# Designing a minibinder against Helicobacter GTP cyclohydrolase

The target was GTP cyclohydrolase from Helicobacter.

Target sequence: MNKLFLIKITYIKPIEIVEKIRPMHRDYLKEGYKNKLLLLSGPHKEYNNKLGGIIIGKFKDMAQADNFAKNDPFYLNQTATYEIIEFEAVLFDNTLEKLFCNE

Starting binder sequence: MKEEFIGEYDGWPGISYTVEDVNADDFIEAVKKYYREAGFDEFNAEAEDEPIANIYKVDDKKAKFSVMYKNEEQKKKVKEIAEKAKKEAESR

Here is the predicted structure of the unmutated complex.
């Protein structure tokens, strides 16, 4: 049974460097979508004076989520830090049921 | 070997090479070897005059090598690196 994970990316280098790597990051994430691991991703608005992004995905366990994050171009190029949080979809809009509840 | 444009930022186009039917681990190690032999730092996000690269394993027989590059000379070198690495990693 796959579990839900929030992966929070926080940039630790100037935005100019982040933007140079972003095409590779997005290309990497496309593979995650093709493999049915990712549900949603995108940059977040400034939070605690930091920029970054959010990924929501379905992984077997924390180890699989961690491995996915550590192969991200932002991670490999030391451009961002990652927080990975497992969560449970207890309440959700009916249009999202198949995404969150299907195996 | 499949070549795809993956976007551009500030005059740095990006390309991705997808290789199939290779030993993915061997391909990755070969890319790292040839990339360094060409004088490039594979994880140098602050590079101004060399390409910026990423490489990862999709599965045991498939890998992806992507780069942001600055000019056609760099593109030619990166493509040559990918081709040499693919040849080295083809099934043995």

All structures and outcomes described here were computed, and none was measured in an experiment.

## The binder's strands and neighboring loop

Design 1 made two replacements in the starting binder, I to L at position 6 and K to Y at position 64. Predicted binding was greatly reduced. On strand 1, L6 still lay against the target's P23, M24 and D27. On strand 4, however, K64 had formed salt bridges with the target's D27 and E31, whereas neutral Y64 only packed and hydrogen-bonded with E31. Binder S16 also lost its hydrogen bond to D27. Poorer pairing with these acids may explain the decline, and the starting binder remained the baseline.

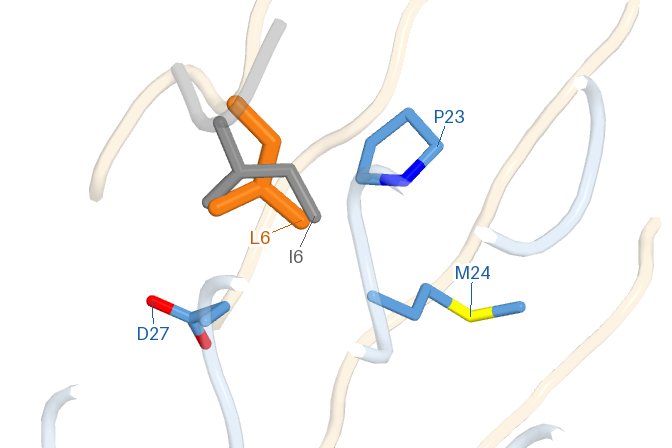
I to L at binder position 6 near target P23, M24 and D27, with the old side chain gray, the new one orange and target residues blue. Each close-up shows one of several predicted models, with close polar atoms joined by dashes; the discussion ignores those that don't recur across predictions.

Design 2 combined E to L at position 8 with S to P at position 16, and was far inferior by the score. The model could no longer place the binder reliably. E8 had only grazed the target's P23, while S16 had hydrogen-bonded to its D27. Proline lacks both a hydroxyl and a backbone NH, so it may have removed that bond and disturbed strand 2.

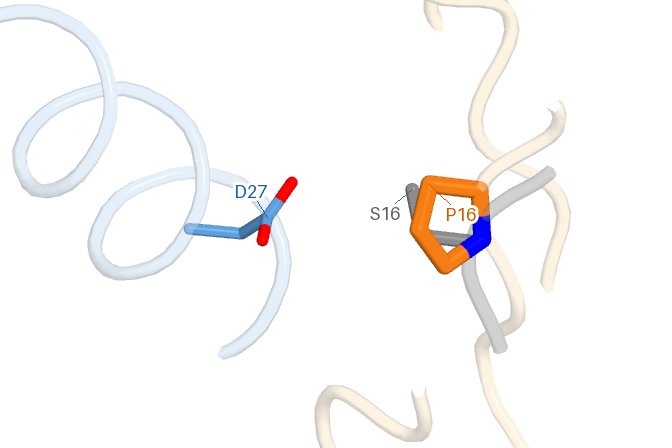
S to P at binder position 16, beside target D27.

Design 3 carried F to L at position 43 and M to A at position 68. Predicted binding fell sharply, leaving no dependable pose. In the baseline, loop residue F43 rested on the target's L76, and M68 on its P23 and M24. Both replacements shortened nonpolar side chains, plausibly leaving these patches poorly covered.

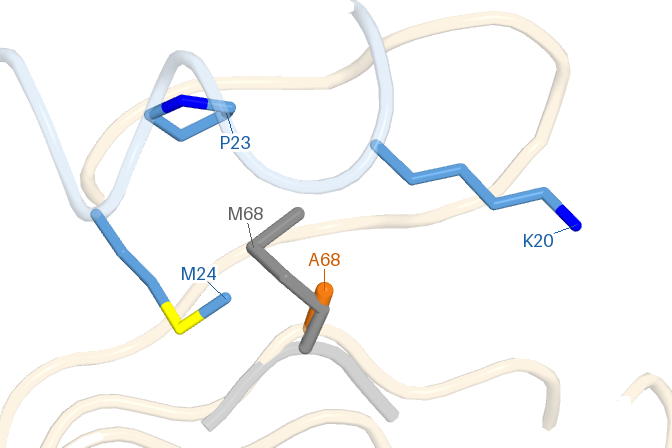
M to A at binder position 68, with target K20, P23 and M24.

Design 4, with W to Y at position 12 and E to W at position 42, was inferior by the score. W12 had packed against the target's K20, but the smaller tyrosine made no lasting contact. Nor did W42, where glutamate had just reached the target's N77.

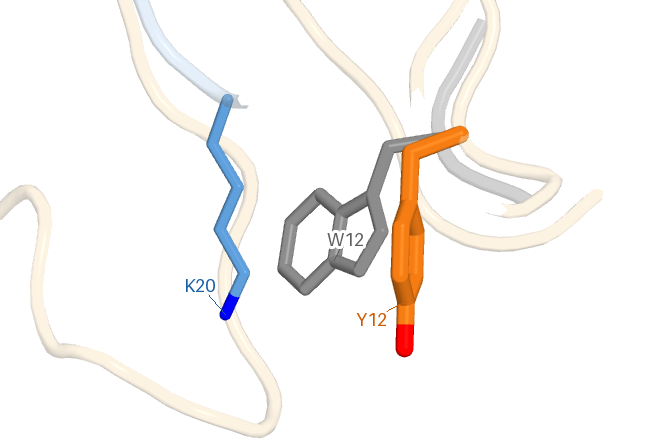
W to Y at binder position 12, near target K20.

## Around the target's D27, E31 and N77

Design 5 introduced S to K at position 16 and Y to R at position 56, and predicted binding was improved. Where serine had offered one hydrogen bond, K16 packed on the target's D27 and formed salt bridges with D27 and E31. On strand 3, R56 preserved tyrosine's packing on target Y28, reached N71 and replaced packing on E31 with a salt bridge. Binder A53 and N54 gained hydrogen bonds to target N77, although some packing was lost elsewhere.

Positive charges probably suited the acidic patch, but neither replacement could be credited alone. Both were carried forward as the new baseline.

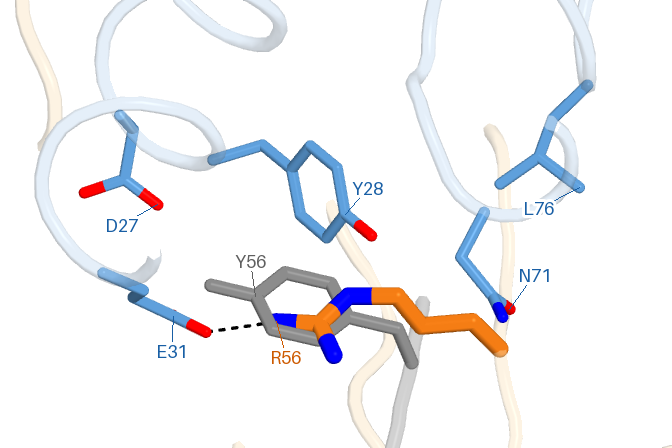
Y to R at binder position 56, among target D27, Y28, E31, N71 and L76.

Design 6 added E to S at position 42 and I to A at position 55. It was superior by the score and became the baseline. Before and after, these positions only brushed the target's N77 and L76, respectively. The gains lay nearby: the backbones of binder N44 and A45 hydrogen-bonded to target Q78 and N77, and binder E46 formed a salt bridge with target K13. Smaller side chains may have let the loop settle differently.

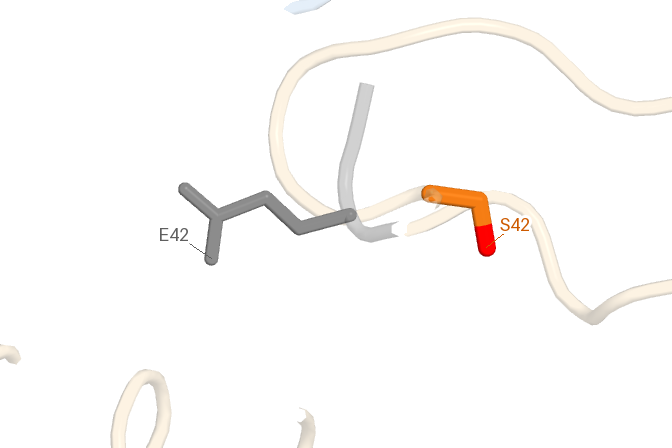
E to S at binder position 42, with no target residue near enough to draw.

In design 7, the replacements were K to L at position 57 and K to Y at position 64. Predicted binding was reduced by a wide margin. Position 57 lost a marginal contact with target N71, and Y64 exchanged lysine's packing and salt bridge with target E31 for a hydrogen bond. Binder K16 lost its bridge to E31 as well. As in design 1, tyrosine seemed a poor substitute for a charged partner.

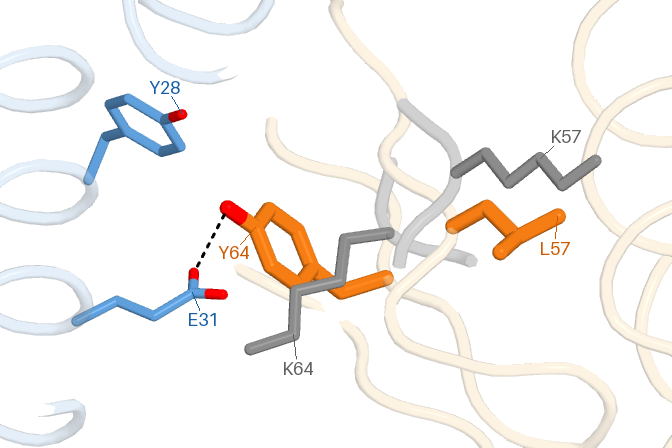
K to Y at binder position 64 and K to L at position 57, with target Y28 and E31.

Design 8 paired N to L at position 44 with N to G at position 54, and was far inferior by the score. L44 packed on the target's N77 and Q78, but the backbone hydrogen bond to Q78 disappeared. G54, having no side chain, gave up both packing on target L76 and a hydrogen bond to N77. Binder A45 also lost its bond to N77, suggesting that packing could not make up for the missing polar contacts.

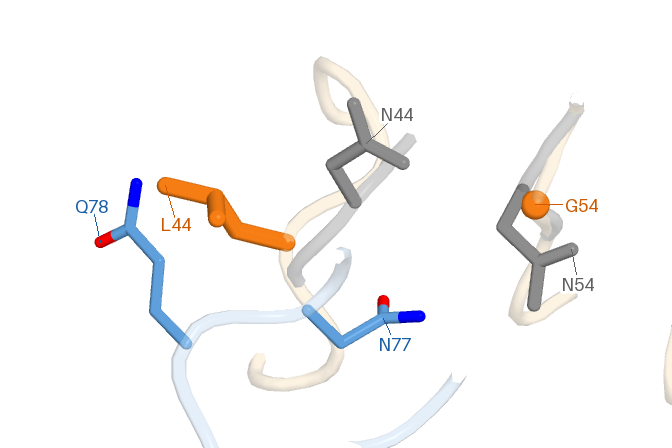
N to L at binder position 44 and N to G at position 54 near target N77 and Q78, with the old binder laid onto the new pose.

Design 9 used N to M at position 54 and K to R at position 64, and predicted binding was again greatly reduced. M54 touched more of the target, spanning M24, P73, L76 and N77, yet lost the hydrogen bond to N77. Backbone bonds from binder N44 and A53 went too. R64 retained the salt bridge to target E31 without lysine's packing. Broader contact at position 54 was thus no guarantee of a better design.

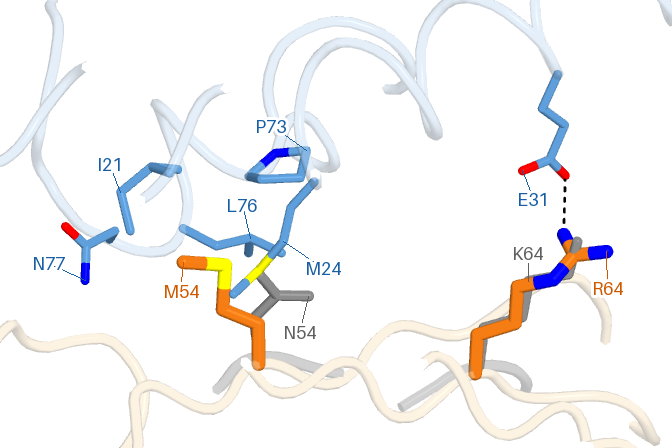
N to M at binder position 54 and K to R at position 64, with target I21, M24, E31, P73, L76 and N77.

Design 10 took K to L at position 16 and R to F at position 56. It was far inferior by the score, and its pose was uncertain. Two positive side chains that had paired with the target's acids became nonpolar, probably leaving D27 and E31 short of partners.

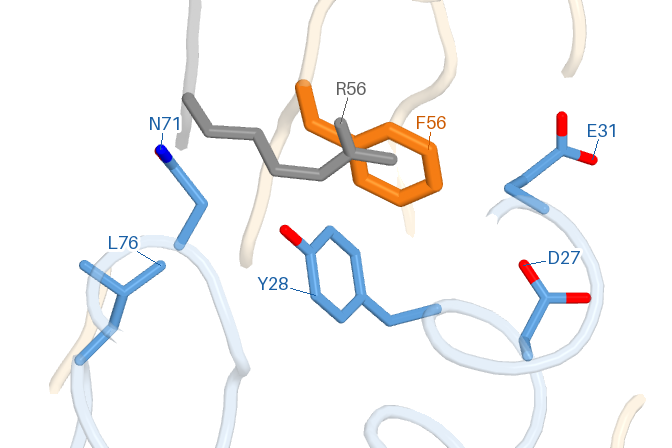
R to F at binder position 56, with target D27, Y28, E31, N71 and L76.

## Strand 1, strand 3 and the interface rim

Design 11 contained E to K at position 8 and A to I at position 47. Predicted binding dropped steeply. K8 grazed target P23 just as glutamate had, while I47 lost alanine's faint contact with target K20. Elsewhere, binder K16 and S66 stopped packing on target D27 and M24, respectively. The small changes at the replaced sites did not explain so large a decline.

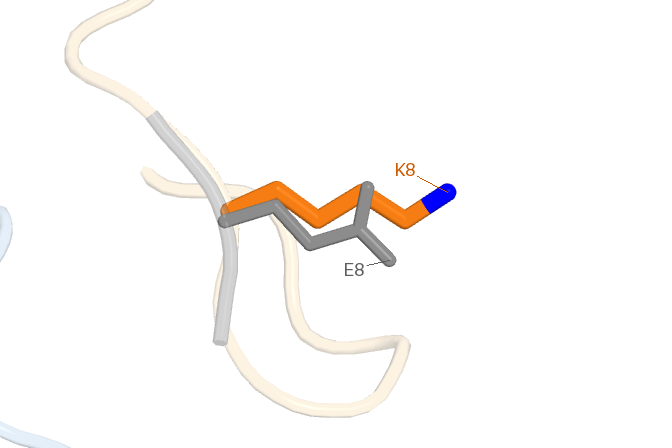
E to K at binder position 8, with no target residue within drawing range.

Design 12, with I to K at position 6 and E to F at position 8, was far inferior by the score. No reliable arrangement of the complex emerged. I6 had packed on the target's M24 and D27, and a charged lysine may have suited the methionine poorly. The bulky F8, replacing a residue with little target contact, could also have contributed.

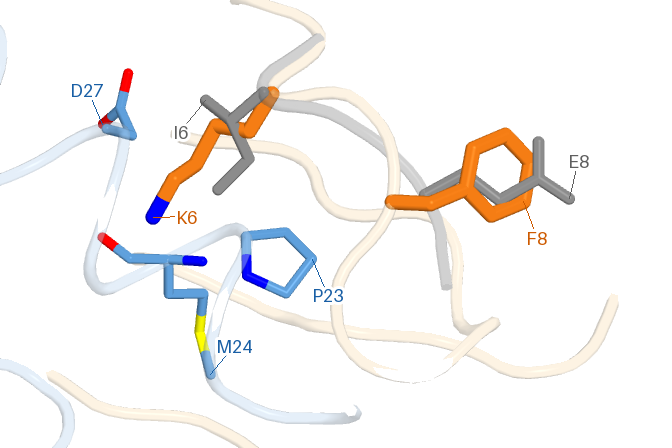
I to K at binder position 6 and E to F at position 8 near target P23, M24 and D27, with the variant laid onto the earlier pose.

Design 13 combined E to M at position 48 with R to Y at position 56, and predicted binding was reduced. Loop residue 48, previously at the fringe, now packed on the target's E16 and I17 and made a backbone hydrogen bond to K20. Y56 kept the packing on target Y28 and N71 but lost the salt bridge to E31. That loss may have outweighed the new loop contacts.

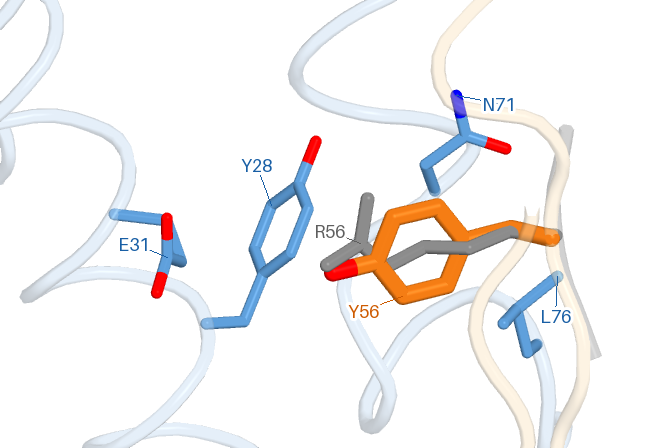
R to Y at binder position 56, with target Y28, E31, N71 and L76.

Design 14 made the replacements E to D at position 8 and E to R at position 46. It was inferior by the score. Position 8 remained marginal. E46 had paired with the target's K13 and packed on I17, whereas R46 only skimmed I17 and K20, and binder N44 and A45 lost their backbone hydrogen bonds. A positive charge was probably unwelcome near the target's lysines.

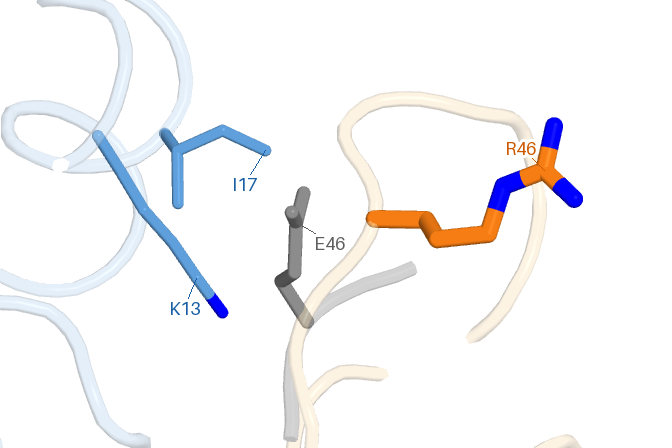
E to R at binder position 46, beside target K13 and I17.

With E to L at position 8 and M to L at position 68, design 15 showed greatly reduced predicted binding. The binder had no well-defined placement. Branched leucine may have fitted the target's P23 and M24 less well than flexible methionine. However, L8 had also been present in design 2, which likewise lacked a reliable pose, so the cause remained open.

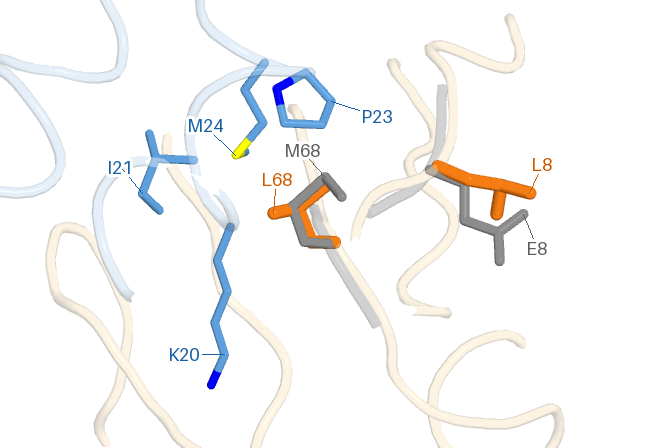
M to L at binder position 68 and E to L at position 8, with target K20, I21, P23 and M24.

Design 16 introduced W to E at position 12 and R to N at position 56, and was inferior by the score. Position 12 lost what had become a slight contact with target K20. The short, neutral N56 hydrogen-bonded to the side chain and backbone of target N71, but gave up arginine's packing and its salt bridge to E31, a seemingly poor exchange.

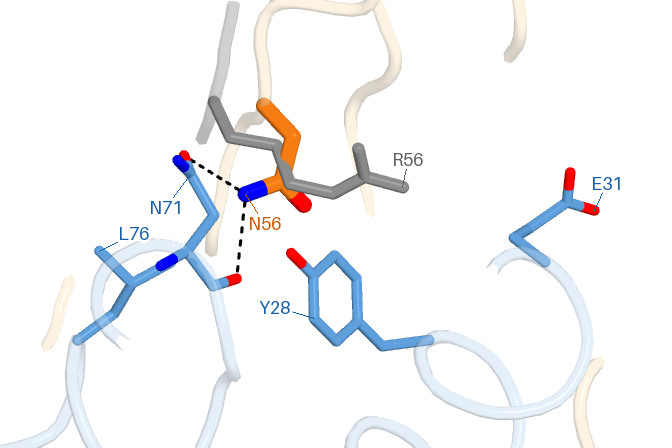
R to N at binder position 56, with target Y28, E31, N71 and L76.

Design 17 carried E to D at position 8 and R to K at position 56. Although both charges were conserved, predicted binding was greatly reduced and the pose became unreliable. Lysine may have been unable to match arginine's broad guanidinium group in spanning target Y28, E31 and N71. D8 had accompanied a smaller decline in design 14, and its share here was unknown.

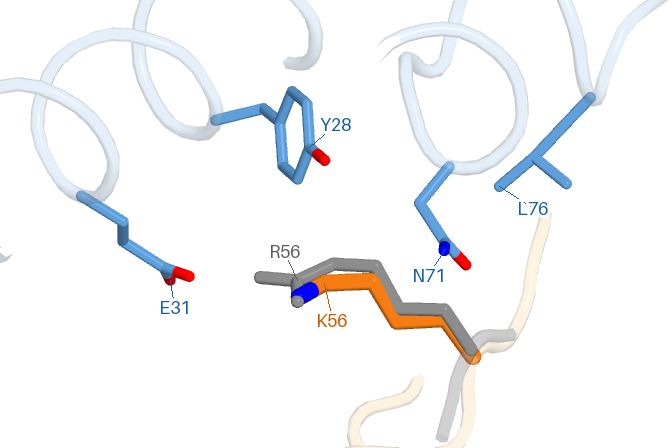
R to K at binder position 56, with target Y28, E31, N71 and L76.

## Positions away from the contact surface

Design 18 made the replacements D to G at position 59, on strand 3, and I to V at position 81, in helix 2. Predicted binding was improved, and both were kept. Neither position touched the target consistently before or after. Binder N44 gained packing and a hydrogen bond with target N77, and R56 reached target L76, while the backbone bonds from N44 and A45 were lost. Any benefit was presumably indirect, as the contacts offered no clear explanation.

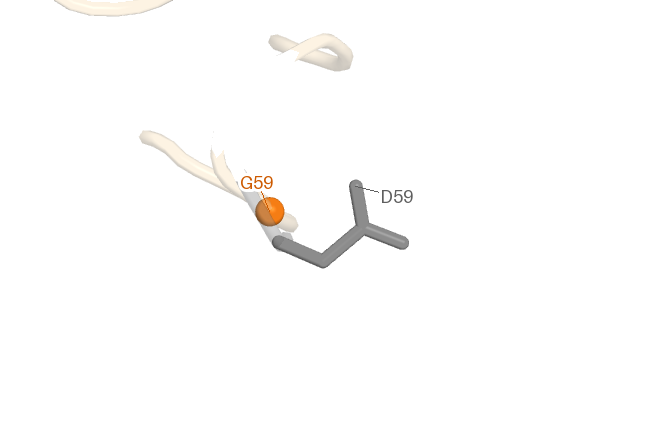
D to G at binder position 59, with no target residue close enough to show.

## What the target wants from a binder

Design 18 was the best overall, far superior to the starting binder by the score and with a confidently predicted interface. It carried K16, S42, A55, R56, G59 and V81 as replacements.

Final binder sequence: MKEEFIGEYDGWPGIKYTVEDVNADDFIEAVKKYYREAGFDSFNAEAEDEPIANARKVGDKKAKFSVMYKNEEQKKKVKEVAEKAKKEAESR

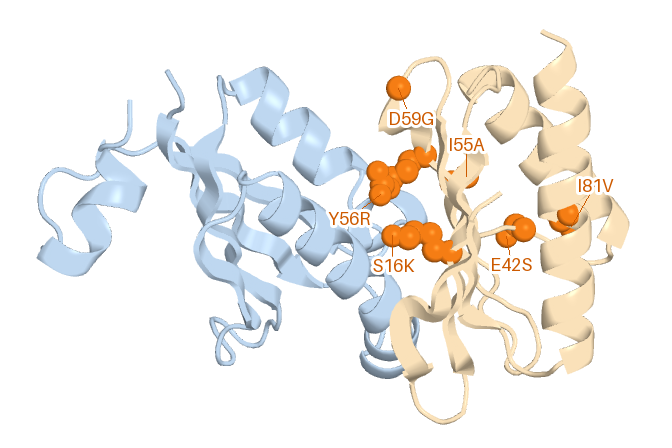
The final complex, with the target pale blue, the binder pale orange and side chains differing from the start as orange spheres.

The predictions favored positive side chains facing the target's D27 and E31: lysine at binder positions 16 and 64, and arginine at 56, where it also packed on target Y28, N71 and L76. They favored the opposite charge at binder position 46, whose glutamate paired with target K13.

Along the target's K20 to M24 stretch, the preferred design packed with binder I6, Y9, W12, I52 and M68, assisted by S66. At target N77, it relied on hydrogen bonds from binder N44, N54 and the backbone of A53.

Because replacements came in pairs, individual preferences remained inferences. The predictions argued against neutralizing the basic cluster, reversing the charge at position 46, shrinking or charging the nonpolar contacts, and trading the asparagines' hydrogen bonds for packing. Even exchanges between lysine and arginine accompanied large predicted losses, as did most replacements of binder E8, which was best left alone despite its slight contact with the target.